# Editing a minibinder against a MogA/MoaB protein

The starting design was a 94-residue minibinder that laid one strand and one helix against a MogA/MoaB family molybdenum cofactor biosynthesis protein from Tetragenococcus halophilus.

Target: MLPDDKEQLIKAMKRICDQKNADLILTTGGTGLAPRDCMPEATQAVGQRNVPGISEAMRNFSMQITKRSMLSRGVSVIRHQTLIINLPGSPKAVEESLTYIIDQLPHAIGLIQDRQNEAYKH

Starting binder: EVYLEFEVEDEELREKLEEAAKSAKPKGSFSLVVISGDSVLRLKFDKGRLFLRVSGKDIPVGSKDGEIFLRVLSVFARPYFKNFSPLIKLLRRR

Co-folded model of the target and the binder:
């Protein structure tokens, strides 16, 4: 990923979060060890708080399929009311990883938005 | 009620995404963005309305990004989001 592409990703994700246009952002690819793989760095630049357990869980699950999973640099972060999760780059791995974590996401998003939400003030 | 918005030129992929979205009957509110390269899928459930927007350059049927979008939608269609059952059929057609 070129530096200009990284900056465009950061800008786009920040805009989505800041305008409250997503409860969840999923990204695919760019989490490996290649020099141009920079999705984790872009995601960290957008995020305000880390959620390492989500990405650790996906990596640990995928280790049961292939040891290459230890080479993934994917992260998960929170910005305002939005949860951002890096997913693998292949369609099969995307489905497997998302299937593994999907049942925890409503609870996670609910917690994030209660702490970012001022609905009690009306 | 379903509102669909597409910038995808591949007619077969667009038809698969439209078919999947039209069968949805969402509850509650939820908004999702999927970013895959230069391609973006936006899905929003709000007040009984479903918005699906797919934008990107050169996303033909069978492409990596198209397959990713269909697989993501299929996971959200499982018992957790029962209204996406047609997405499961699309993924299992082979």
């Amino acid at each position: 990923m070129l530096p200009d592409d990284k900056e465009q990703l950061i800008k786009a994700m920040k805009r989505i979060c800041d305008q409250k246009n997503a409860d969840l952002i999923l990204t695919t690819g760019g989490t490996g060890l290649a020099p141009r793989d920079c999705m984790p760095e872009a995601t960290q630049a957008v995020g305000q708080r880390n959620v390492p357990g989500i990405s650790e869980a996906m990596r640990n699950f995928s280790m049961q399929i292939t040891k290459r999973s230890m080479l993934s640099r994917g992260v998960s972060v929170i910005r305002h009311q939005t949860l951002i999760i890096n997913l693998p780059g292949s369609p099969k791995a995307v489905e497997e990883s998302l299937t593994y974590i999907i049942d925890q996401l409503p609870h996670a998003i609910g917690l994030i938005q209660d702490r970012q939400n001022e609905a009690y003030k009306h | 009620e379903v509102y669909l918005e597409f910038e995808v030129e591949d007619e077969e992929l667009r038809e698969k995404l439209e078919e999947a979205a039209k069968s949805a009957k969402p509850k509650g509110s939820f908004s999702l963005v999927v970013i895959s390269g230069d391609s973006v899928l936006r899905l929003k459930f709000d007040k009984g309305r479903l918005f699906l927007r797919v934008s990107g350059k050169d996303i033909p049927v069978g492409s990596k990004d198209g397959e990713i979008f269909l697989r993501v939608l299929s996971v959200f269609a499982r018992p957790y989001f029962k209204n996406f059952s047609p997405l499961i059929k699309l993924l299992r057609r082979r």

The binder's second strand, F30 to S36, ran alongside target D23 to T28, paired through backbone hydrogen bonds. Its second helix, including K64 to R78, lay across a helical stretch of the target, meeting P91, V94, L98, I102 and the acidic E95.

Every structure here, and every gain, loss or tie, was estimated by computation rather than measured. Each mutant was built on and compared with the template, the best design up to that point.

## G66P, I68L and R78K

All three edits fell in the second helix. G66 had no stable target contact, I68 rested against target T28, P91 and V94, and R78 formed a salt bridge with E95 and a hydrogen bond with T99.

The mutant ranked far lower, and its pose shifted. L68 met target S90 and P91, while P66 and K78 held nothing steadily. Proline may have distorted the helix, but its effect could not be separated from the others.

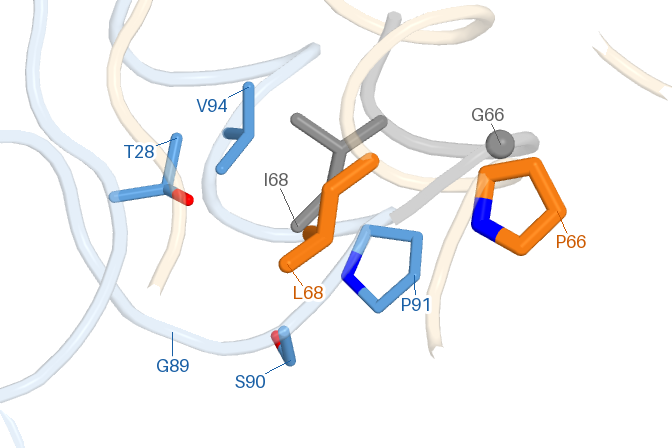
I68L and G66P near target T28, P91 and V94, with old side chains gray, new ones orange and target residues blue. Here and below, any dashes link polar atoms that lie close in one sampled model; only those that persist from model to model count as bonds in the text.

## F76I

Binder F76, in the same helix, lay against target L98 and I102. With isoleucine there, predicted binding was essentially unchanged. I76 only grazed target L24, L98 and I102, but binder P79 settled against I102 and P106, perhaps compensating for the missing ring. The edit was not kept.

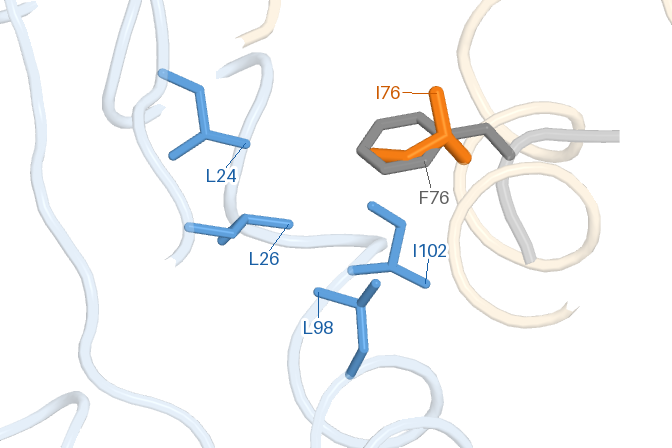
F76I with target L24, L26, L98 and I102.

## L87A

L87, in the binder's third helix, made no lasting contact with the target. Trimming it to alanine left the ranking about level. A87 was equally uninvolved, suggesting that the interface needed little from this side chain.

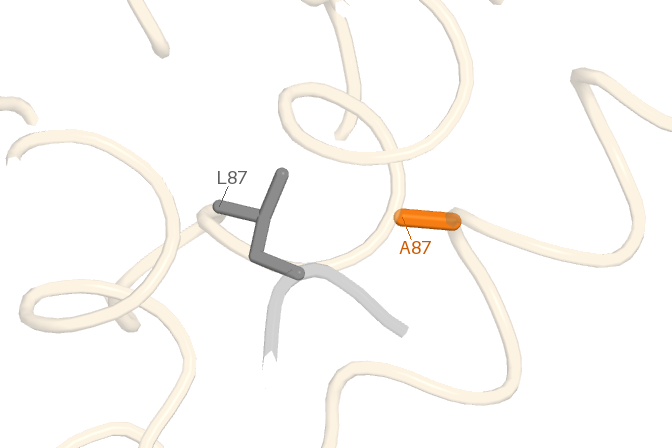
L87A, with the old binder laid onto the new pose and no target residue close enough to draw.

## F30M, I68L and F76Y

These edits replaced F30, which touched target D23 and L24; I68, on T28, P91 and V94; and F76, on L98 and I102.

The combination was predicted to bind much more weakly. M30 moved to target I109, L68 added S90 to its contacts, and Y76 traded L98 for L24. Binder V34 and K64 also lost packing. A hydroxyl may sit poorly in the greasy patch around position 76, though that edit was not isolated.

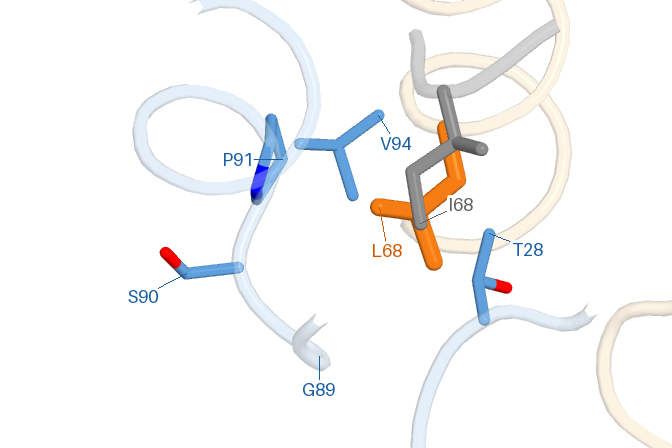
I68L with target T28, S90, P91 and V94.

## V34I, I68L and S74M

V34, on the pairing strand, sat against target L26. In the helix, I68 covered T28, P91 and V94, and S74 just brushed E95.

This mutant underperformed in silico. I34 scarcely reached L26, M74 still only brushed E95, and L68 again extended to S90. Leucine at 68 had now appeared in three poorer mutants, which made it suspect, although it always had company.

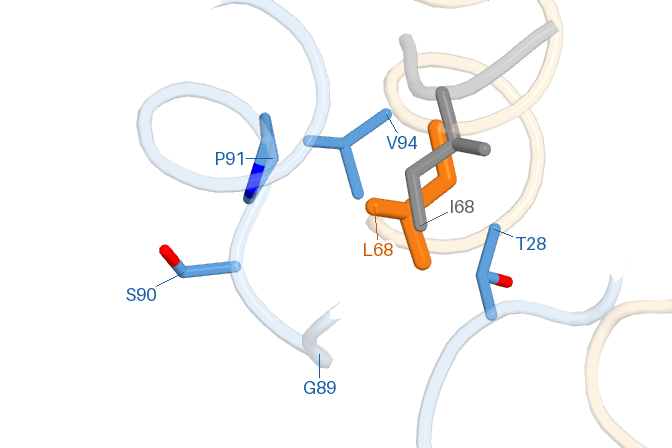
I68L beside target T28, G89, S90, P91 and V94.

## F30M

Here the ring that lay on target D23 and L24 was replaced on its own. No appreciable change in affinity was expected. M30 switched to target I109, apparently an acceptable alternative for a flexible hydrophobic side chain. F30M alone therefore did not account for the large drop with I68L and F76Y.

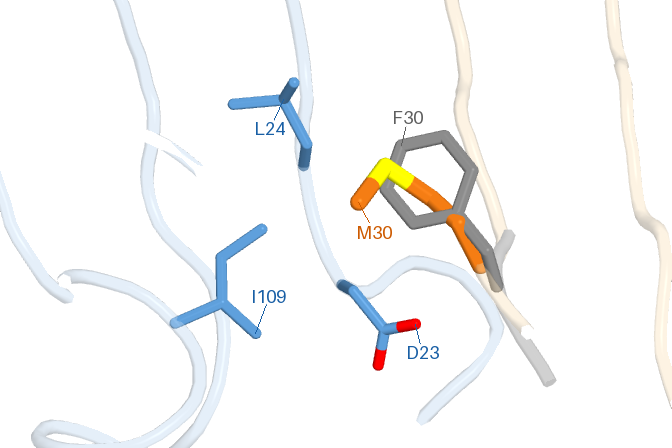
F30M with target D23, L24 and I109.

## Y80F

Y80, in the loop after the binder's second helix, leaned on target D103. The phenylalanine mutant ranked alongside the template. F80 had no persistent target contact, so the tyrosine's contact with D103 probably contributed little.

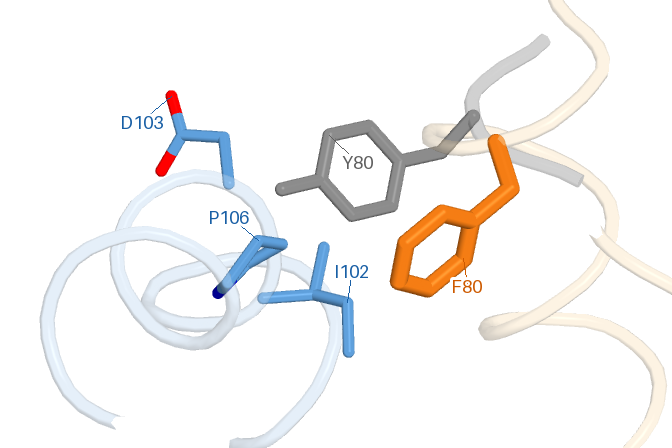
Y80F with target I102, D103 and P106.

## K64F

Binder K64 touched target P91 and hydrogen-bonded to the backbone of G89. Substituting phenylalanine was predicted to impair binding. The ring lay against S90 and P91 but could not donate that hydrogen bond. This spot beside exposed target backbone seemed better suited to a flexible polar side chain.

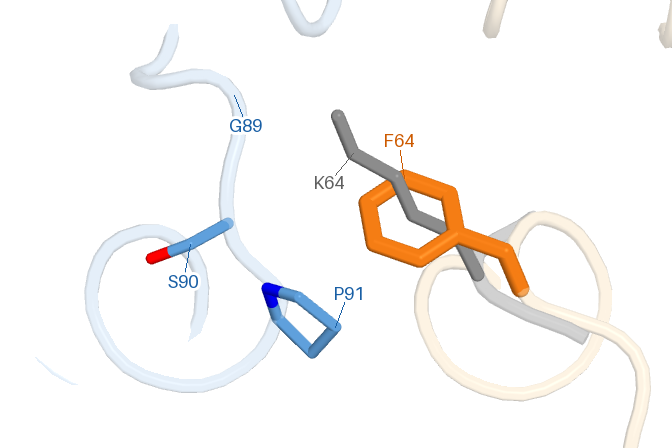
K64F with target G89, S90 and P91.

## I35V

Binder I35 paired its backbone with target L26 and T28 and put its side chain on M13. Shortening it to valine was neutral in silico. V35 kept the backbone bonds and touched T27 instead of M13. Both residues are beta-branched and favor strands, which likely preserved the pairing.

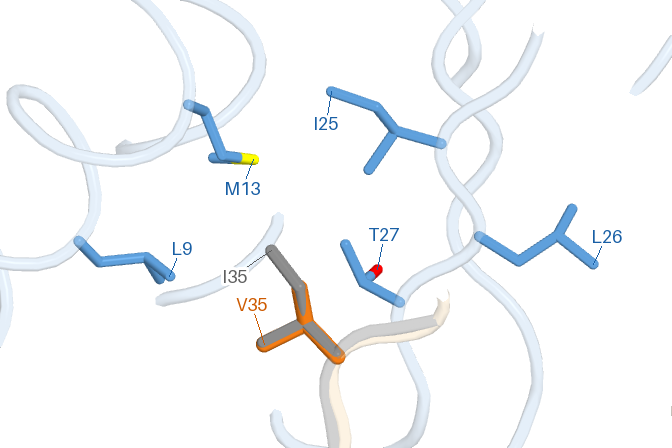
I35V with target L9, M13, L26 and T27.

## P60K

P60 sat in a binder loop ahead of the second helix, with no stable target contact. Lysine there was expected to enhance affinity, and this mutant became the template.

K60 made no stable contact either, although binder F81 gained one with target P106. The contacts did not readily explain the result; freeing the loop from proline's constraint was one possibility.

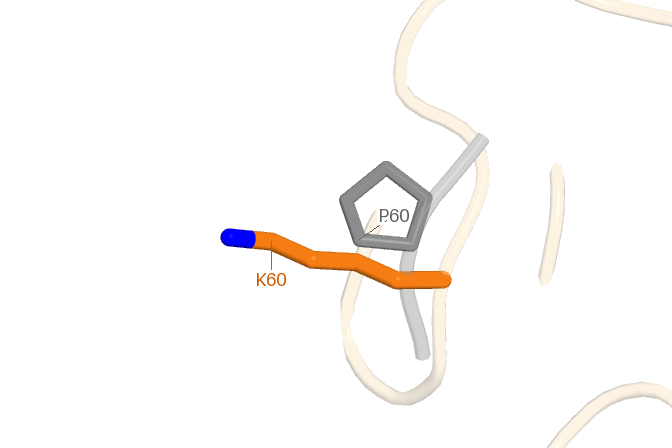
P60K, with no target residue close enough to draw.

## V8L, L13F and F76I

Binder V8, in a loop, and L13, in the first helix, did not engage the target. F76 in the current template touched target L24, L26, L98 and I102.

The mutant outperformed the template, and all three edits were carried forward. L8 and F13 remained off the interface, and I76 only skimmed I102. Binder P79 picked up I102 and P106, and Y80 also reached P106, while R78 let go of E95 and T99. F76I had been neutral on the earlier template, so repacking within the binder may have contributed, but no single edit could be credited.

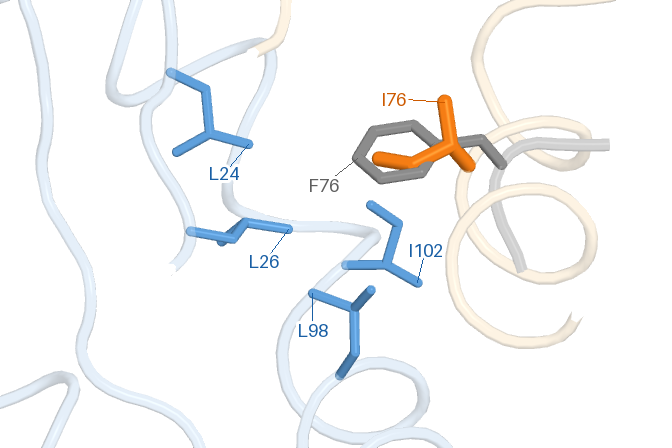
F76I with target L24, L26, L98 and I102.

## A77L

A77, in the binder's second helix, had no regular target partner. The leucine mutant ranked lower. L77 found no partner either, and although I76 gained target L98, binder P79 and Y80 lost their hold on I102 and P106. The added bulk may have displaced that neighboring loop.

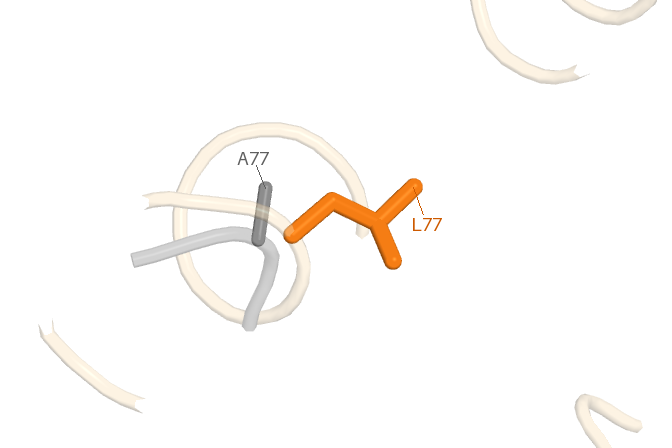
A77L, with no target residue near enough to show.

## K16I

Binder K16 belonged to the first helix and made no sustained target contact. Isoleucine made little difference to predicted binding. It too stayed off the interface, consistent with a tolerant position, and the template was unchanged.

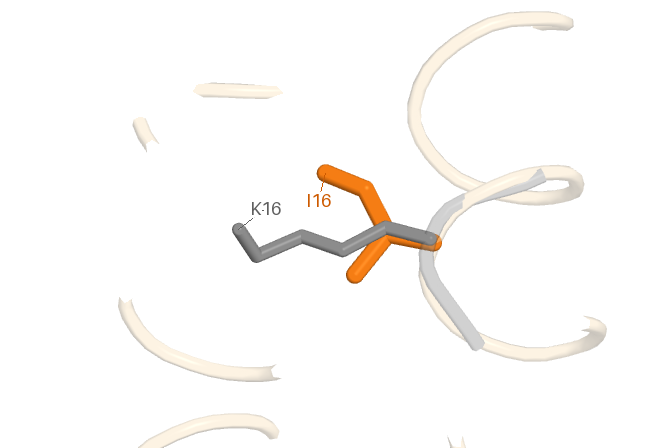
K16I, with no target residue within drawing range.

## R71T, Y80M and R92I

Binder R71 lay across target P91 and E95 and formed a salt bridge with the latter. R92, from the third helix, also bridged to E95, and Y80 rested on P106.

Together the edits were expected to reduce affinity. T71 still touched E95, but M80 and I92 held nothing. Binder R78 regained E95 and T99, evidently without making up the deficit. Losing two positive charges near the glutamate was a plausible cause, with Y80M as a confounder.

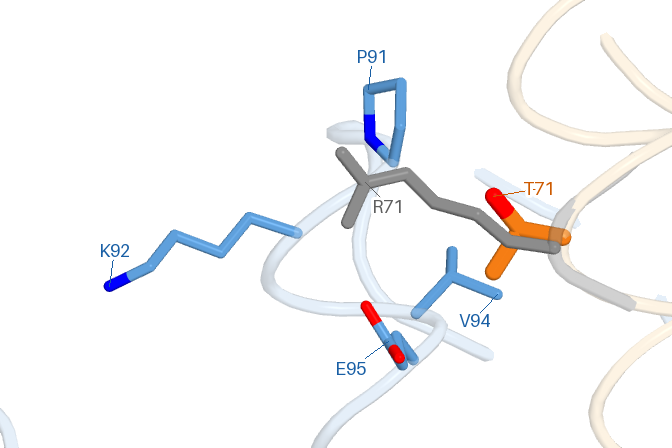
R71T with target P91, K92, V94 and E95.

## V75F

Binder V75 nestled against target L98 and I102. With phenylalanine, the design was predicted to bind more weakly. F75 touched more of the target, adding E95 and T99, but binder P79 lost I102 and R92 lost its salt bridge to E95. The ring was probably too bulky for this closely fitted stretch of helix.

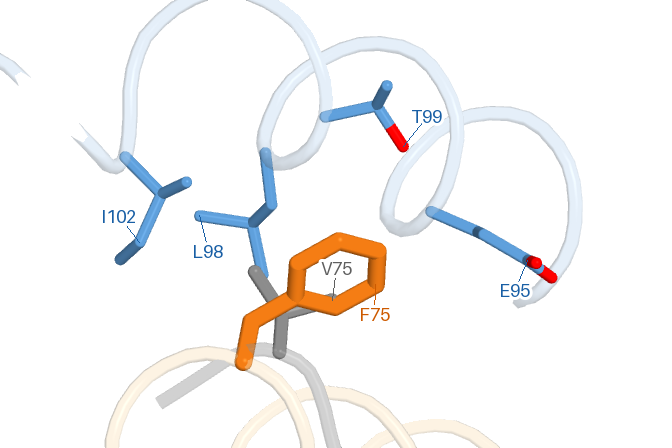
V75F with target E95, L98, T99 and I102.

## S31E, L32M and V72P

On the binder strand, S31 touched target A22 and hydrogen-bonded with D23 and L24, while L32 covered L24 and L26. In the helix, V72 sat on L98.

The mutant underperformed by a wide margin. E31 kept its backbone bonds but lost A22 and the serine's side-chain bond to the D23 backbone. M32 retained the old contacts, and P72 touched V94 instead of L98. A mid-helix proline and an acid beside target D23 were both plausible liabilities, neither tested alone.

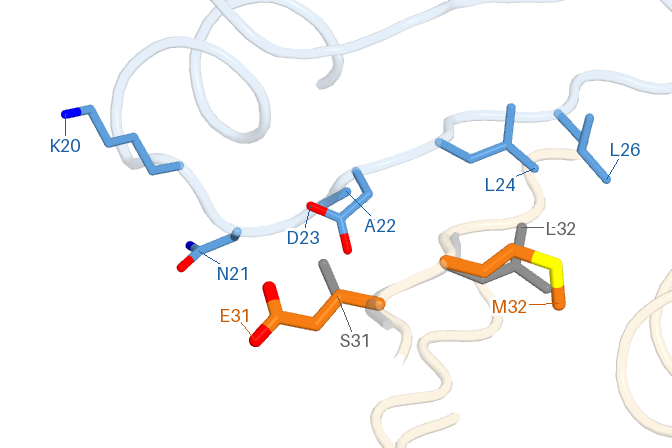
S31E and L32M with target A22, D23, L24 and L26.

## L4V, K47D and L87A

None of these binder residues held the target: L4 in the first strand, K47 in a loop, or L87 in the third helix.

The edits were predicted to impair binding. The new residues also stayed off the interface, yet P79 and Y80 lost target P106 and P79 lost I102, while Y80 gained I102 and R78 recovered E95 and T99. L87A had been neutral on the starting design, hinting at an indirect effect of the other edits or of the combination.

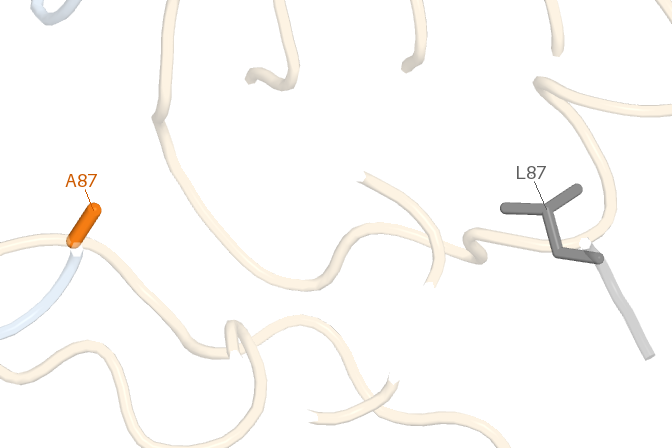
L87A, with the old binder superimposed on the new pose and no target residue close enough to draw.

## I68T

Binder I68, still on target T28, P91 and V94, was changed to threonine. This mutant was predicted to bind more tightly and became the template.

T68 kept T28 and V94 but released P91; binder V75 gained E95 and P79 lost P106. Threonine retains isoleucine's beta branch, which leucine lacks, while being smaller and more polar. That may suit a tight site bordered by the target's own threonine, although no new hydrogen bond appeared there.

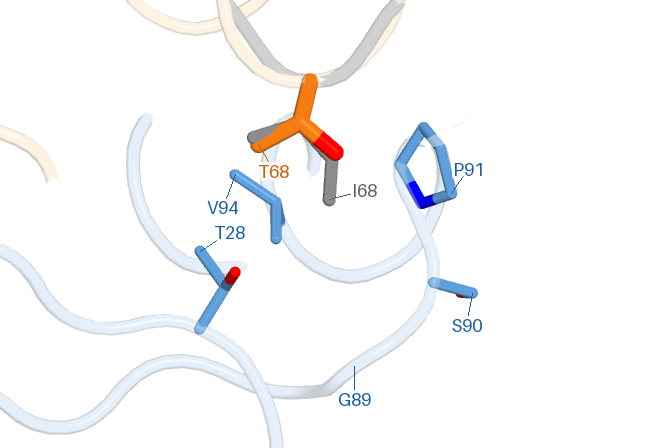
I68T with target T28, P91 and V94.

## R71D

This edit reversed the charge of binder R71, which lay over target P91 and formed a salt bridge with E95. It was expected to reduce affinity sharply and was discarded.

D71 still touched E95, but the salt bridge and the P91 contact were gone. Two adjacent carboxylates would likely repel, which fits a larger loss than in the mutant carrying uncharged threonine here.

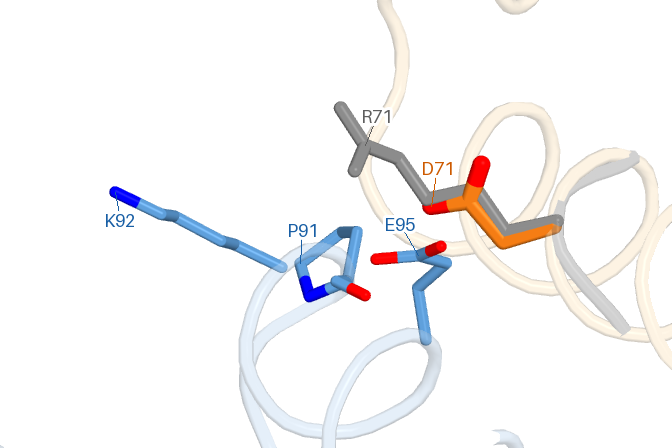
R71D with target P91, K92 and E95.

## What the predictions favor

The best design carried V8L, L13F, P60K, I68T and F76I. It ranked far higher than the start, with a confidently modelled interface.

Final binder: EVYLEFELEDEEFREKLEEAAKSAKPKGSFSLVVISGDSVLRLKFDKGRLFLRVSGKDIKVGSKDGETFLRVLSVIARPYFKNFSPLIKLLRRR

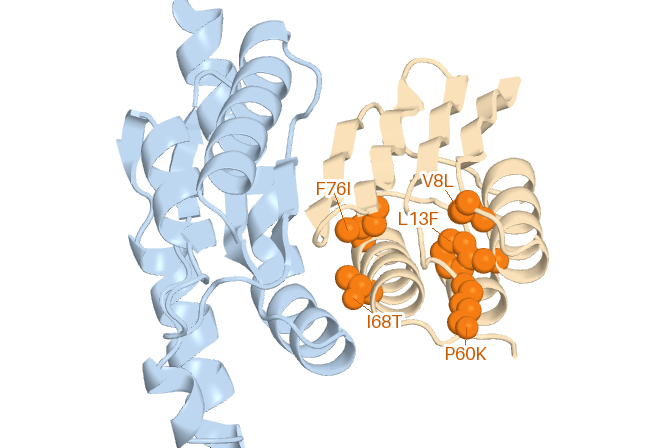
The final complex, with the target pale blue, the binder pale orange and side chains that differ from the start as orange spheres.

The predictions favor a binder strand paired with target D23 to T28. In the best design, S31 supplied polar contacts, and hydrophobic residues at 32 to 35 covered target L24, L26, L9, M13 and I16. Binder position 30 accepted phenylalanine or methionine, and 35 accepted isoleucine or valine.

On the binder helix, they favor lysine over phenylalanine at 64, a small beta-branched threonine at 68, and above all arginine at 71 facing target E95, with R92 nearby. Compact valines at 72 and 75 covered target L98 and I102, position 76 needed no aromatic ring, and P79 and Y80 extended the contact to I102 and P106. Edits away from the interface, such as P60K, could also matter.

The predictions argue against an acid at binder position 71 and extra bulk at 75 or 77. Less certainly, since these appeared only in combinations, they discourage leucine at 68, glutamate at 31 and proline within the contacting helix.